Researcher: A phenylalanine near the end of the target's chain stands out in this site, among a run of prolines and isoleucines. The target is primosomal replication protein N from Pseudomonadota, and the binder is a nanobody.

The target sequence is: MNRLVLAAALVERAATRFTPAGLPALDLGLKHESEVSEDGQPRKVSMEMRAVAIGAVTQGLLPLALGSACIFAGFITSTRNGRGLLFHITSVEPDARTEPIRIDSFQ

The starting nanobody is: EVQLVESGGGLVQPGGSLTLSCAASGFTFSTYAMAWYRQAPGKKRELVAGISTESKTKYMDSVKGRFTISRDNAKNSVYLQMNSLRAEDTAVYYCATLAPILYNGVLYLTPSLWGQGTLVTVSS

Predicted structure:
């Protein structure tokens, strides 16, 4: 299993590029901040994460304002040079505090 | 800086009216669906009304016919006209952007940016 779910703010978005197969791709920067419990101890977490979105998922990410908070889901790889991690976003999950709205429910 | 700023809340008597405004800045407002949510003490935050980029609307049942959502893209603003107010409408009202998501093969909208809220109190 290689699955990451991360609540984060979208803090950087590069211009749309295209893969050799012709799919749209977005290179993204994410900022995550939280407080978690580790062995009963509170721990603050603050990190930036490089991400990429390829294909249909880019349609929902293009119109987001920088600073928007979302729950991103996908998988992790090494970067091409092997010096870091890259989060491949495959979906954006609903906000847990509110019920999501079907896009076709507007009149 | 990316912001949503609500205004227009206050104290009104039952049967009264208020207009809420939400001013957006720092992003391309016209490309976002927008919504008003509300949260009463001890309750979950709930959708009140939504408006698409094409000005199509959605309302919760209890406010249909009493509340009207509208937008003015030239002013980067969304409005909620609230008429025939009831005590049950007492809440903090929040403006939010709606971001599209693809979840289990279905397209949804979910709030992504939030304002800080404006308090509406309906009391005799």
């Amino acid at each position: 299993m290689n699955r990451l779910v991360l609540a984060a703010a979208l803090v950087e978005r590069a211009a749309t590029r295209f893969t050799p197969a012709g799919l749209p791709a977005l290179d993204l920067g994410l900022k995550h901040e939280s407080e978690v419990s580790e062995d009963g101890q509170p721990r603050k977490v603050s990190m930036e994460m490089r991400a990429v979105a390829i294909g249909a998922v880019t349609q929902g990410l293009l119109p987001l304002a920088l600073g928007s908070a979302c729950i991103f889901a996908g998988f992790i790889t090494s970067t091409r040079n092997g010096r870091g991690l890259l989060f491949h976003i495959t979906s954006v999950e609903p906000d847990a505090r509110t019920e999501p709205i079907r896009i076709d429910s507007f009149q | 800086e990316v912001q949503l700023v609500e205004s227009g809340g206050g104290l009104v008597q039952p049967g009264g009216s208020l207009t809420l405004s939400c001013a957006a800045s720092g992003f391309t407002f016209s490309t976002y669906a927008m919504a008003w949510y509300r949260q009463a003490p001890g309750k979950k935050r709930e959708l009140v009304a939504g408006i698409s980029t094409e000005s199509k609307t959605k309302y919760m049942d209890s406010v249909k016919g009493r509340f009207t959502i509208s937008r003015d893209n030239a002013k980067n603003s969304v409005y909620l006209q609230m008429n025939s107010l009831r005590a049950e409408d007492t809440a903090v009202y929040y403006c939010a952007t709606l971001a599209p998501i693809l979840y289990n093969g279905v397209l949804y909208l979910t709030p992504s940016l939030w304002g800080q809220g404006t308090l509406v109190t309906v009391s005799s």

How do they meet?

Modeller: The structures and binding changes are all computed from a model, not measured, and numbering is sequential along each chain, with no antibody scheme. The binder's CDR2 lies against that phenylalanine, target F106. CDR3 pairs its backbone with target I101 and I103 and also reaches target A69 and P94.

Researcher: Does L98F, in CDR3, hurt binding?

Modeller: No, it is predicted to help. Both side chains touch target I101, and the larger ring may cover it better. The pose shifts: binder Y37 and L47 gain hydrogen bonds to target T98 and E99, while binder F27 leaves target A65 and binder Y32 leaves target P63. This variant becomes the reference, the best design so far, on which the next step builds.

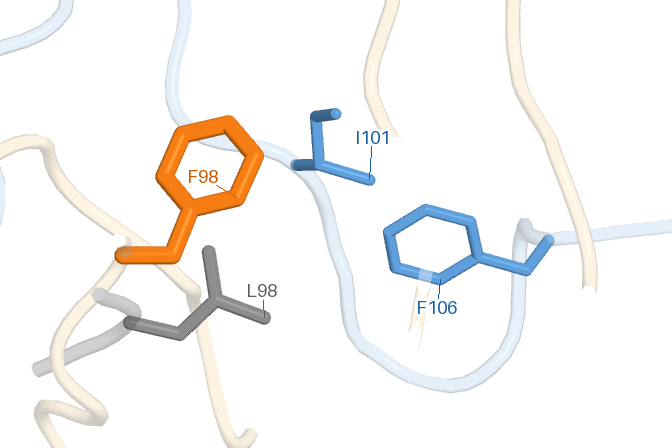
L98F beside target I101 and F106, with the old side chain gray, the new one orange and target residues blue. Only one of the repeated predictions is pictured each time, with dashes for its possible hydrogen bonds; the text goes by what most predictions agree on, which may be fewer bonds.

Researcher: Is the T110V variant, also in CDR3, going to bind worse?

Modeller: Yes, worse in the model. Threonine hydrogen-bonds to the backbone of target A69. Valine, similar in shape but without a hydroxyl, touches target P94 instead, and binder P111 loses its own backbone bond to A69. In this background, the new nonpolar contact apparently does not repay those losses.

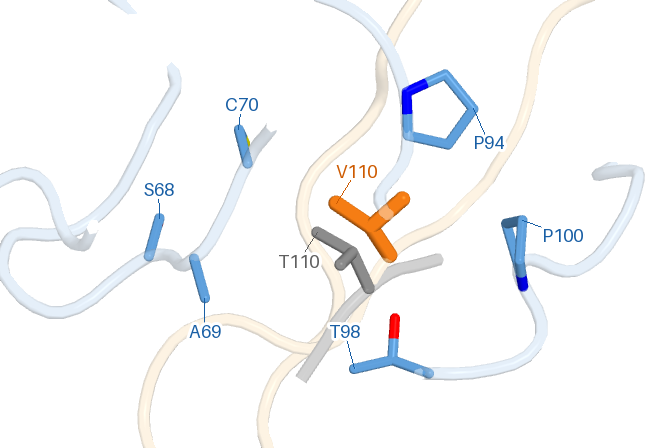
T110V with target S68, A69, P94 and P100.

Researcher: Gain, loss or no change from K58F+T110L?

Modeller: A large predicted loss. In the reference, CDR2's K58 rests against target I101 and F106, and binder T110 bonds to target A69. The replacements remove a charge and a hydroxyl, but the variant has no reliable pose, so I cannot divide the blame.

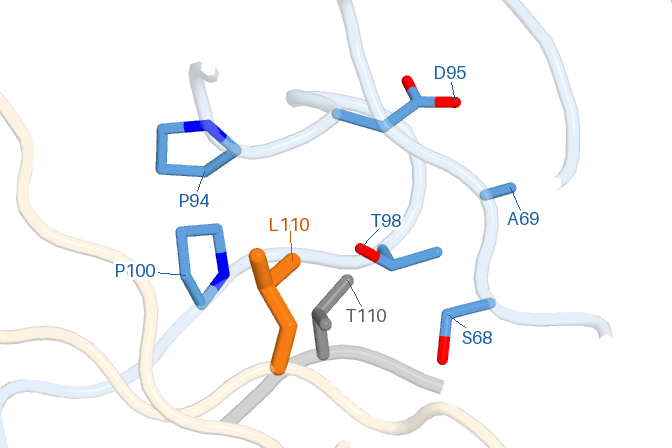
T110L with target A69, P94, T98 and P100.

Researcher: Does S52T+P111G hurt binding?

Modeller: Yes, it is predicted to hurt badly. CDR2's S52 ordinarily meets target F106, while binder P111 touches target T98 and shares a backbone bond with target A69. Threonine might crowd the ring, or glycine might loosen CDR3, but the modelled complex is too uncertain to say.

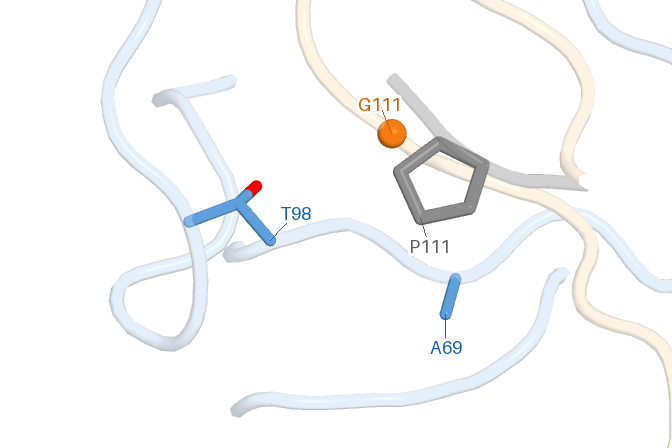
P111G with target A69 and T98.

Researcher: Is P100N+L109W, both in CDR3, going to bind worse?

Modeller: Yes, far worse by prediction. In the reference, binder P100 only grazes target L64, whereas binder L109 pairs with the backbone of target I101 and leans on target F106. Tryptophan could be too bulky there, though asparagine also removes proline's rigidity. No dependable structure separates these possibilities.

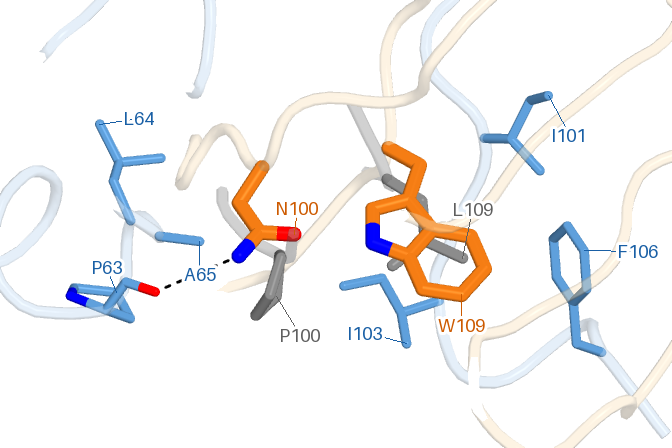
P100N+L109W with target P63, L64, I101, I103 and F106.

Researcher: Gain, loss or no change from Y103R in CDR3?

Modeller: A predicted loss. The tyrosine lies across target E93 and P94, while arginine merely brushes target P100, with no salt bridge to E93. The pose moves, giving binder Y32 hydrogen bonds to target P63 and A65 but costing the framework its bonds to target T98 and E99. A flat ring probably suits this proline surface better than a flexible, charged chain.

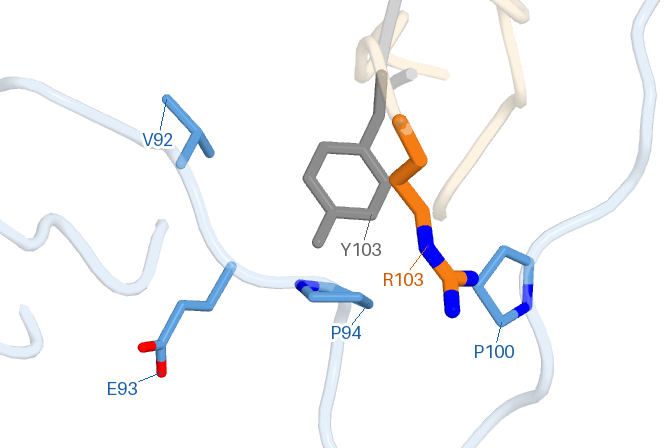
Y103R with target V92, E93, P94 and P100.

Researcher: Does I101R, in the binder's CDR3, hurt binding?

Modeller: Yes, severely, according to the model. The isoleucine also sits against target E93 and P94, and with arginine the binder cannot be placed with confidence. I infer that this spot accommodates a compact hydrophobic group much more readily than a long, charged one.

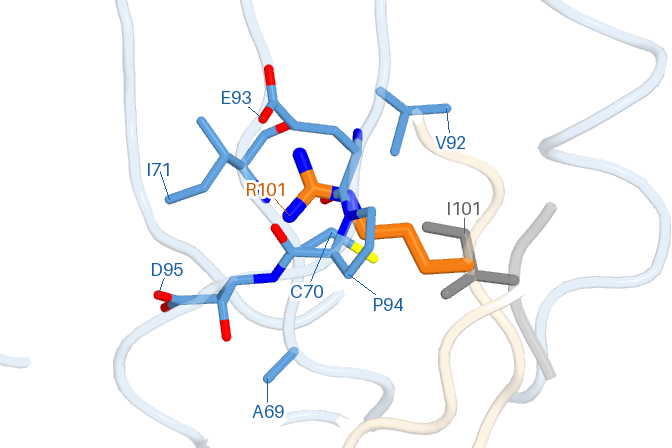
Binder I101R, laid onto the earlier design's pose, with target C70, V92, E93 and P94.

Researcher: Is I101L, at the same position, going to bind worse?

Modeller: No, it is expected to bind about equally. Leucine keeps target E93 and P94 and adds target V92, while binder S112 loses target G67. Either aliphatic shape seems acceptable, and the reference still carries only L98F.

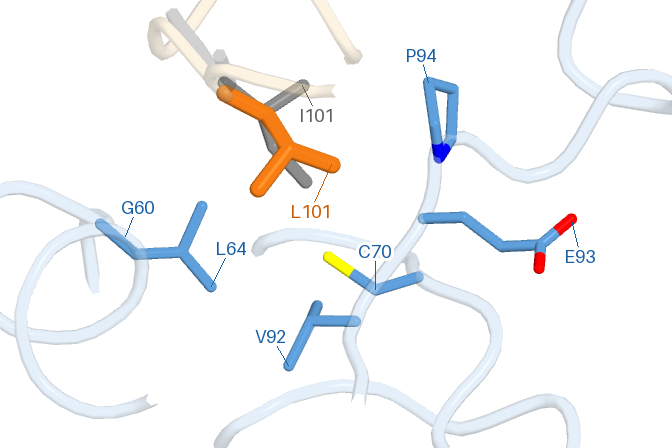
Binder I101L with target L64, V92, E93 and P94.

Researcher: Gain, loss or no change from P111T+S112R?

Modeller: A large computed loss. This end of CDR3 normally runs close to the target, with binder P111 bonded to target A69 and binder S112 against target G67 and S68. Losing proline's constraint or adding arginine's bulk could disturb that fit, but there is no trustworthy pose to inspect.

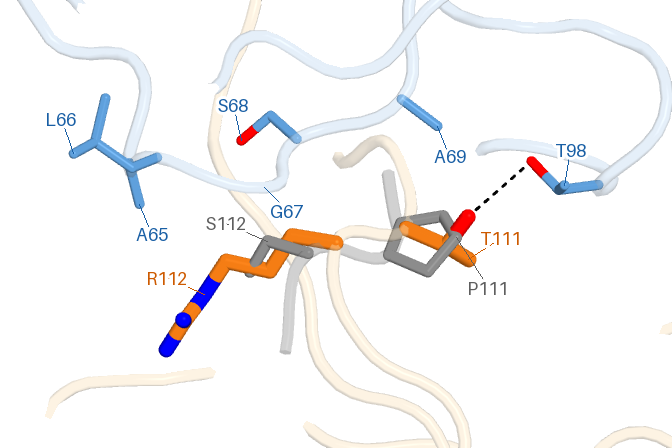
P111T+S112R with target G67, S68, A69 and T98.

Researcher: Does K58I+L107M, spanning CDR2 and CDR3, hurt binding?

Modeller: Yes, predicted binding weakens. Binder I58 keeps target F106 but trades target I101 for S105. Binder M107 retains leucine's backbone bond and side-chain contact with target I103. Farther away, binder P111 loses its bond to target A69, and binder S112 leaves target G67 and S68. That loosening may explain the result, though neither replacement is isolated.

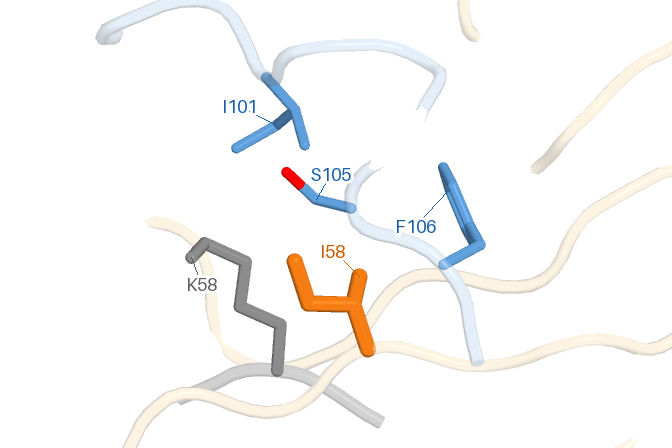
K58I with target I101, S105 and F106.

Researcher: Is the I51M+S112N variant going to bind worse?

Modeller: Yes, much worse in the prediction, with no convincing pose. CDR2's I51 hardly reaches target F106 in the reference, so suspicion falls on fitting asparagine against target G67 and S68. Methionine could still be disturbing the nanobody itself.

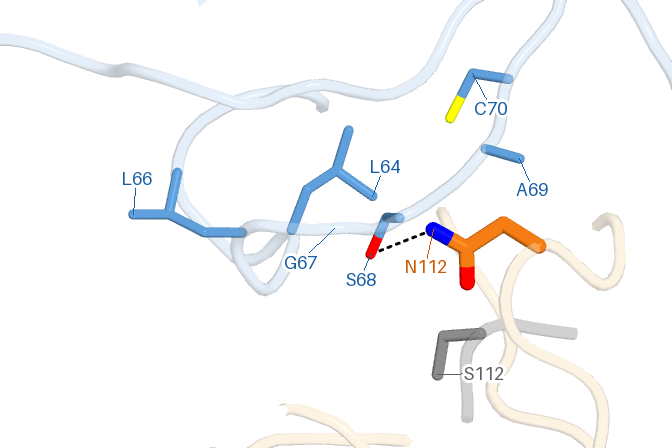
S112N with target L66, G67, S68 and A69.

Researcher: Gain, loss or no change from S112G alone?

Modeller: A large loss in the model. Glycine removes the small side chain that meets target G67 and S68, and the complex is no longer confidently predicted. Smallness alone is therefore not enough. Serine may supply both contact and backbone restraint.

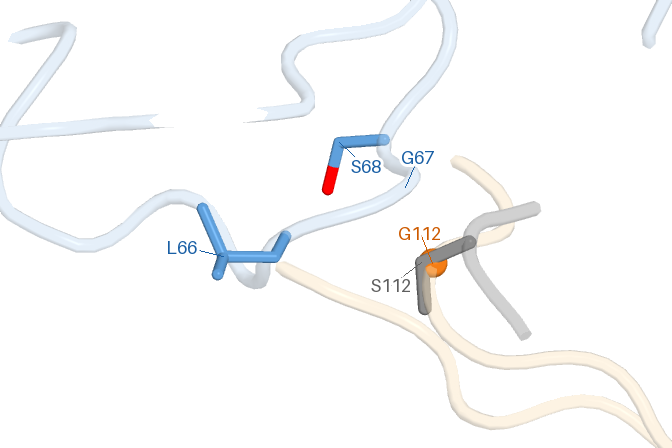
S112G with target L66, G67 and S68.

Researcher: Does K58F+Y108V hurt binding?

Modeller: Yes, it is predicted to hurt. CDR3's Y108 spans target P94, P100 and R102, a reach valine is unlikely to match, and the binder also gives up the lysine beside target I101 and F106. The new arrangement is uncertain, and either replacement could be responsible.

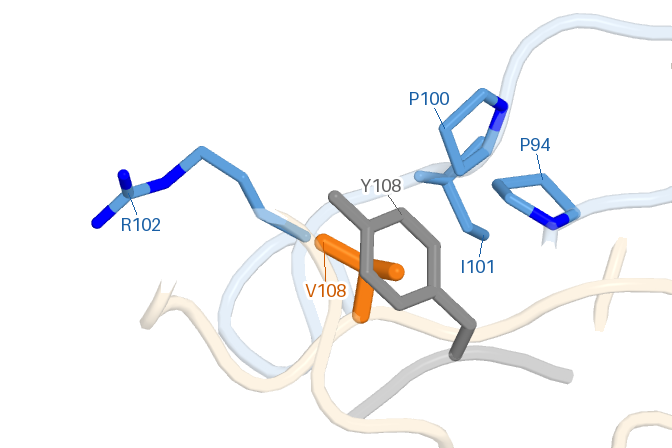
Y108V with target P94, P100, I101 and R102.

Researcher: Is the Y103F+T110I variant going to bind worse?

Modeller: No, far better by prediction. Binder F103 keeps the ring against target E93 and P94. Binder I110 gives up threonine's bond to target A69 but nestles against target S68, P94 and P100. Filling the space between those prolines is a plausible benefit, though dropping tyrosine's hydroxyl may matter too. Both replacements join L98F in the reference.

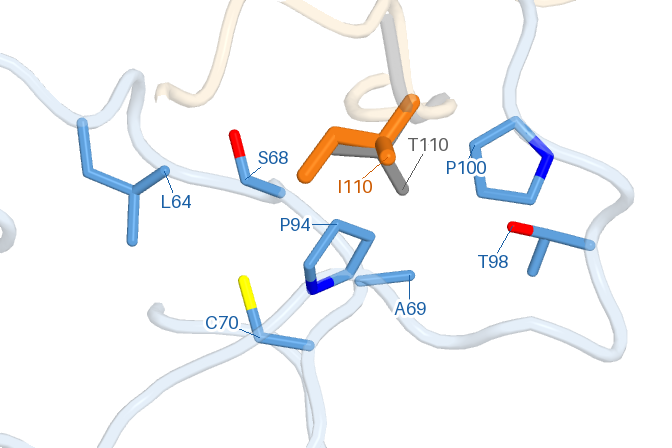
T110I with target S68, A69, P94 and P100.

Researcher: Gain, loss or no change from I101L+I110V?

Modeller: A predicted gain, and both enter the reference. Binder L101 adds target V92 to its contacts with L64, E93 and P94, while the smaller V110 keeps only target P94. Binder A99 now meets target L64 and A65, and binder Y37 moves its hydrogen bond from target T98 to E99. Earlier, this leucine was neutral and this valine lost to threonine, so their value seems to depend on their neighbours.

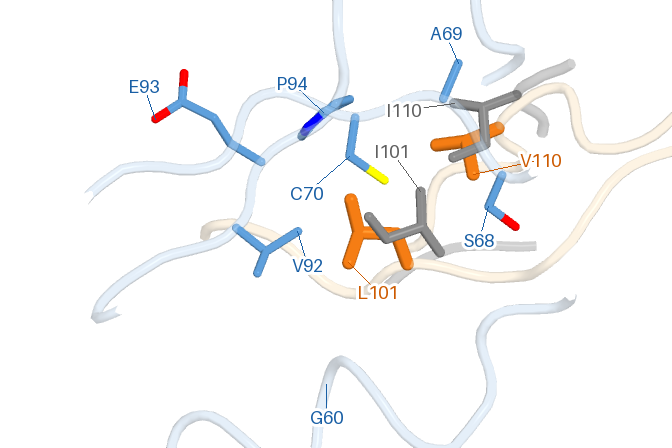
I101L+I110V with target S68, V92, E93 and P94.

Researcher: Does P100R, in the binder's CDR3, hurt binding?

Modeller: Yes, modelled binding falls. Both residues only skim target P63 and L64, and arginine also grazes target I103. The contacts do not explain the loss, although proline may help shape the loop.

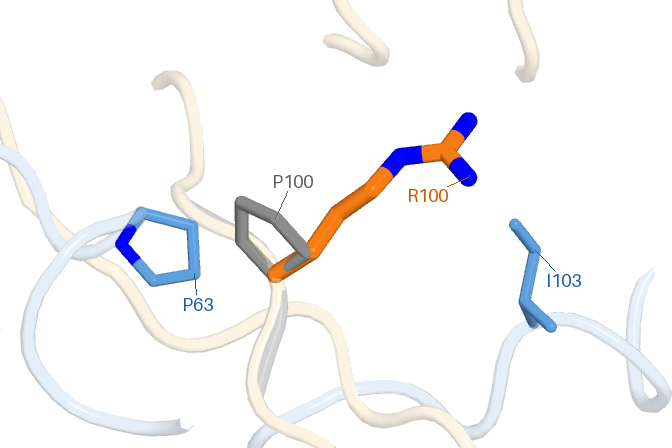
Binder P100R with target P63 and I103.

Researcher: Is the L109E+S112A variant going to bind worse?

Modeller: Yes, it is expected to bind worse. Binder E109 keeps the backbone bond to target I101 and still touches target I103 and F106, but loses leucine's packing against I101. Binder A112 keeps target S68 and adds G67. A charge among hydrophobic residues is the likelier cost, but the pair does not prove it.

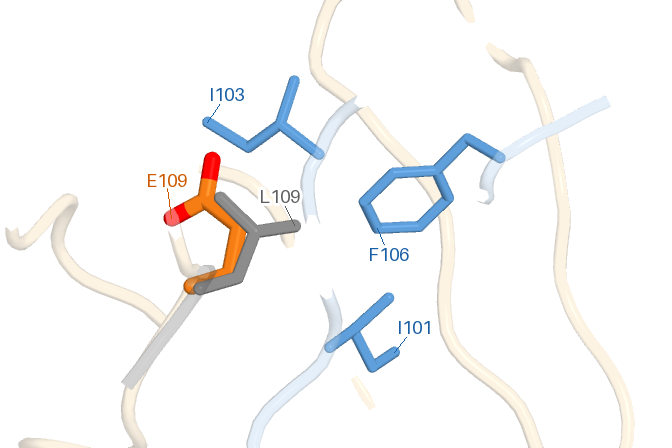
L109E with target I101, I103 and F106.

Researcher: Which design ranks highest overall?

Modeller: The one carrying L98F+I101L+Y103F+T110V. It is predicted to bind far better than the start, with a confidently modelled interface.

Its sequence is: EVQLVESGGGLVQPGGSLTLSCAASGFTFSTYAMAWYRQAPGKKRELVAGISTESKTKYMDSVKGRFTISRDNAKNSVYLQMNSLRAEDTAVYYCATFAPLLFNGVLYLVPSLWGQGTLVTVSS

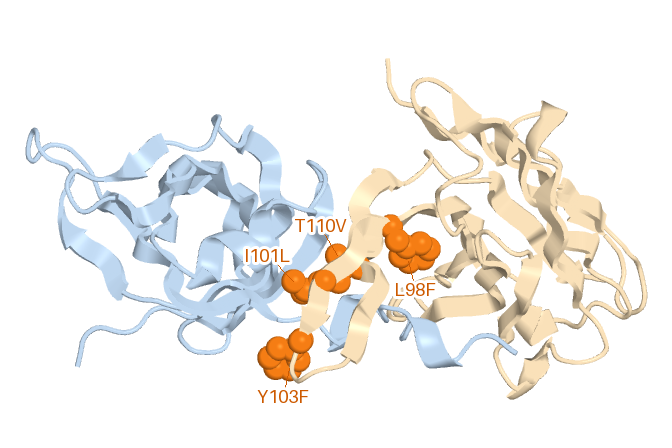
The whole final complex, with the target pale blue, the binder pale orange and the side chains that differ from the start as orange spheres.

Researcher: What does this target want from a binder?

Modeller: The predictions favor backbone pairing supported by hydrophobic side chains. Binder T57, L107, L109 and P111 pair with target Q107, I103, I101 and A69, respectively. Around target I101 and F106, they favor an aromatic binder F98 and an aliphatic L109, with S52 and K58 retained. Around target P94, they favor rings at binder 103 and 108 and branched aliphatic residues at 101 and 110, best judged in combination. Binder P100 and S112 are best kept.

They disfavor arginine at binder 100, 101 or 103, glycine at 112, and valine at 110 without the accompanying changes at 101 and 103. Bulk or charge at binder 109, larger residues at 112, and replacing K58, Y108 or P111 also look unfavorable, though that evidence comes only from paired replacements.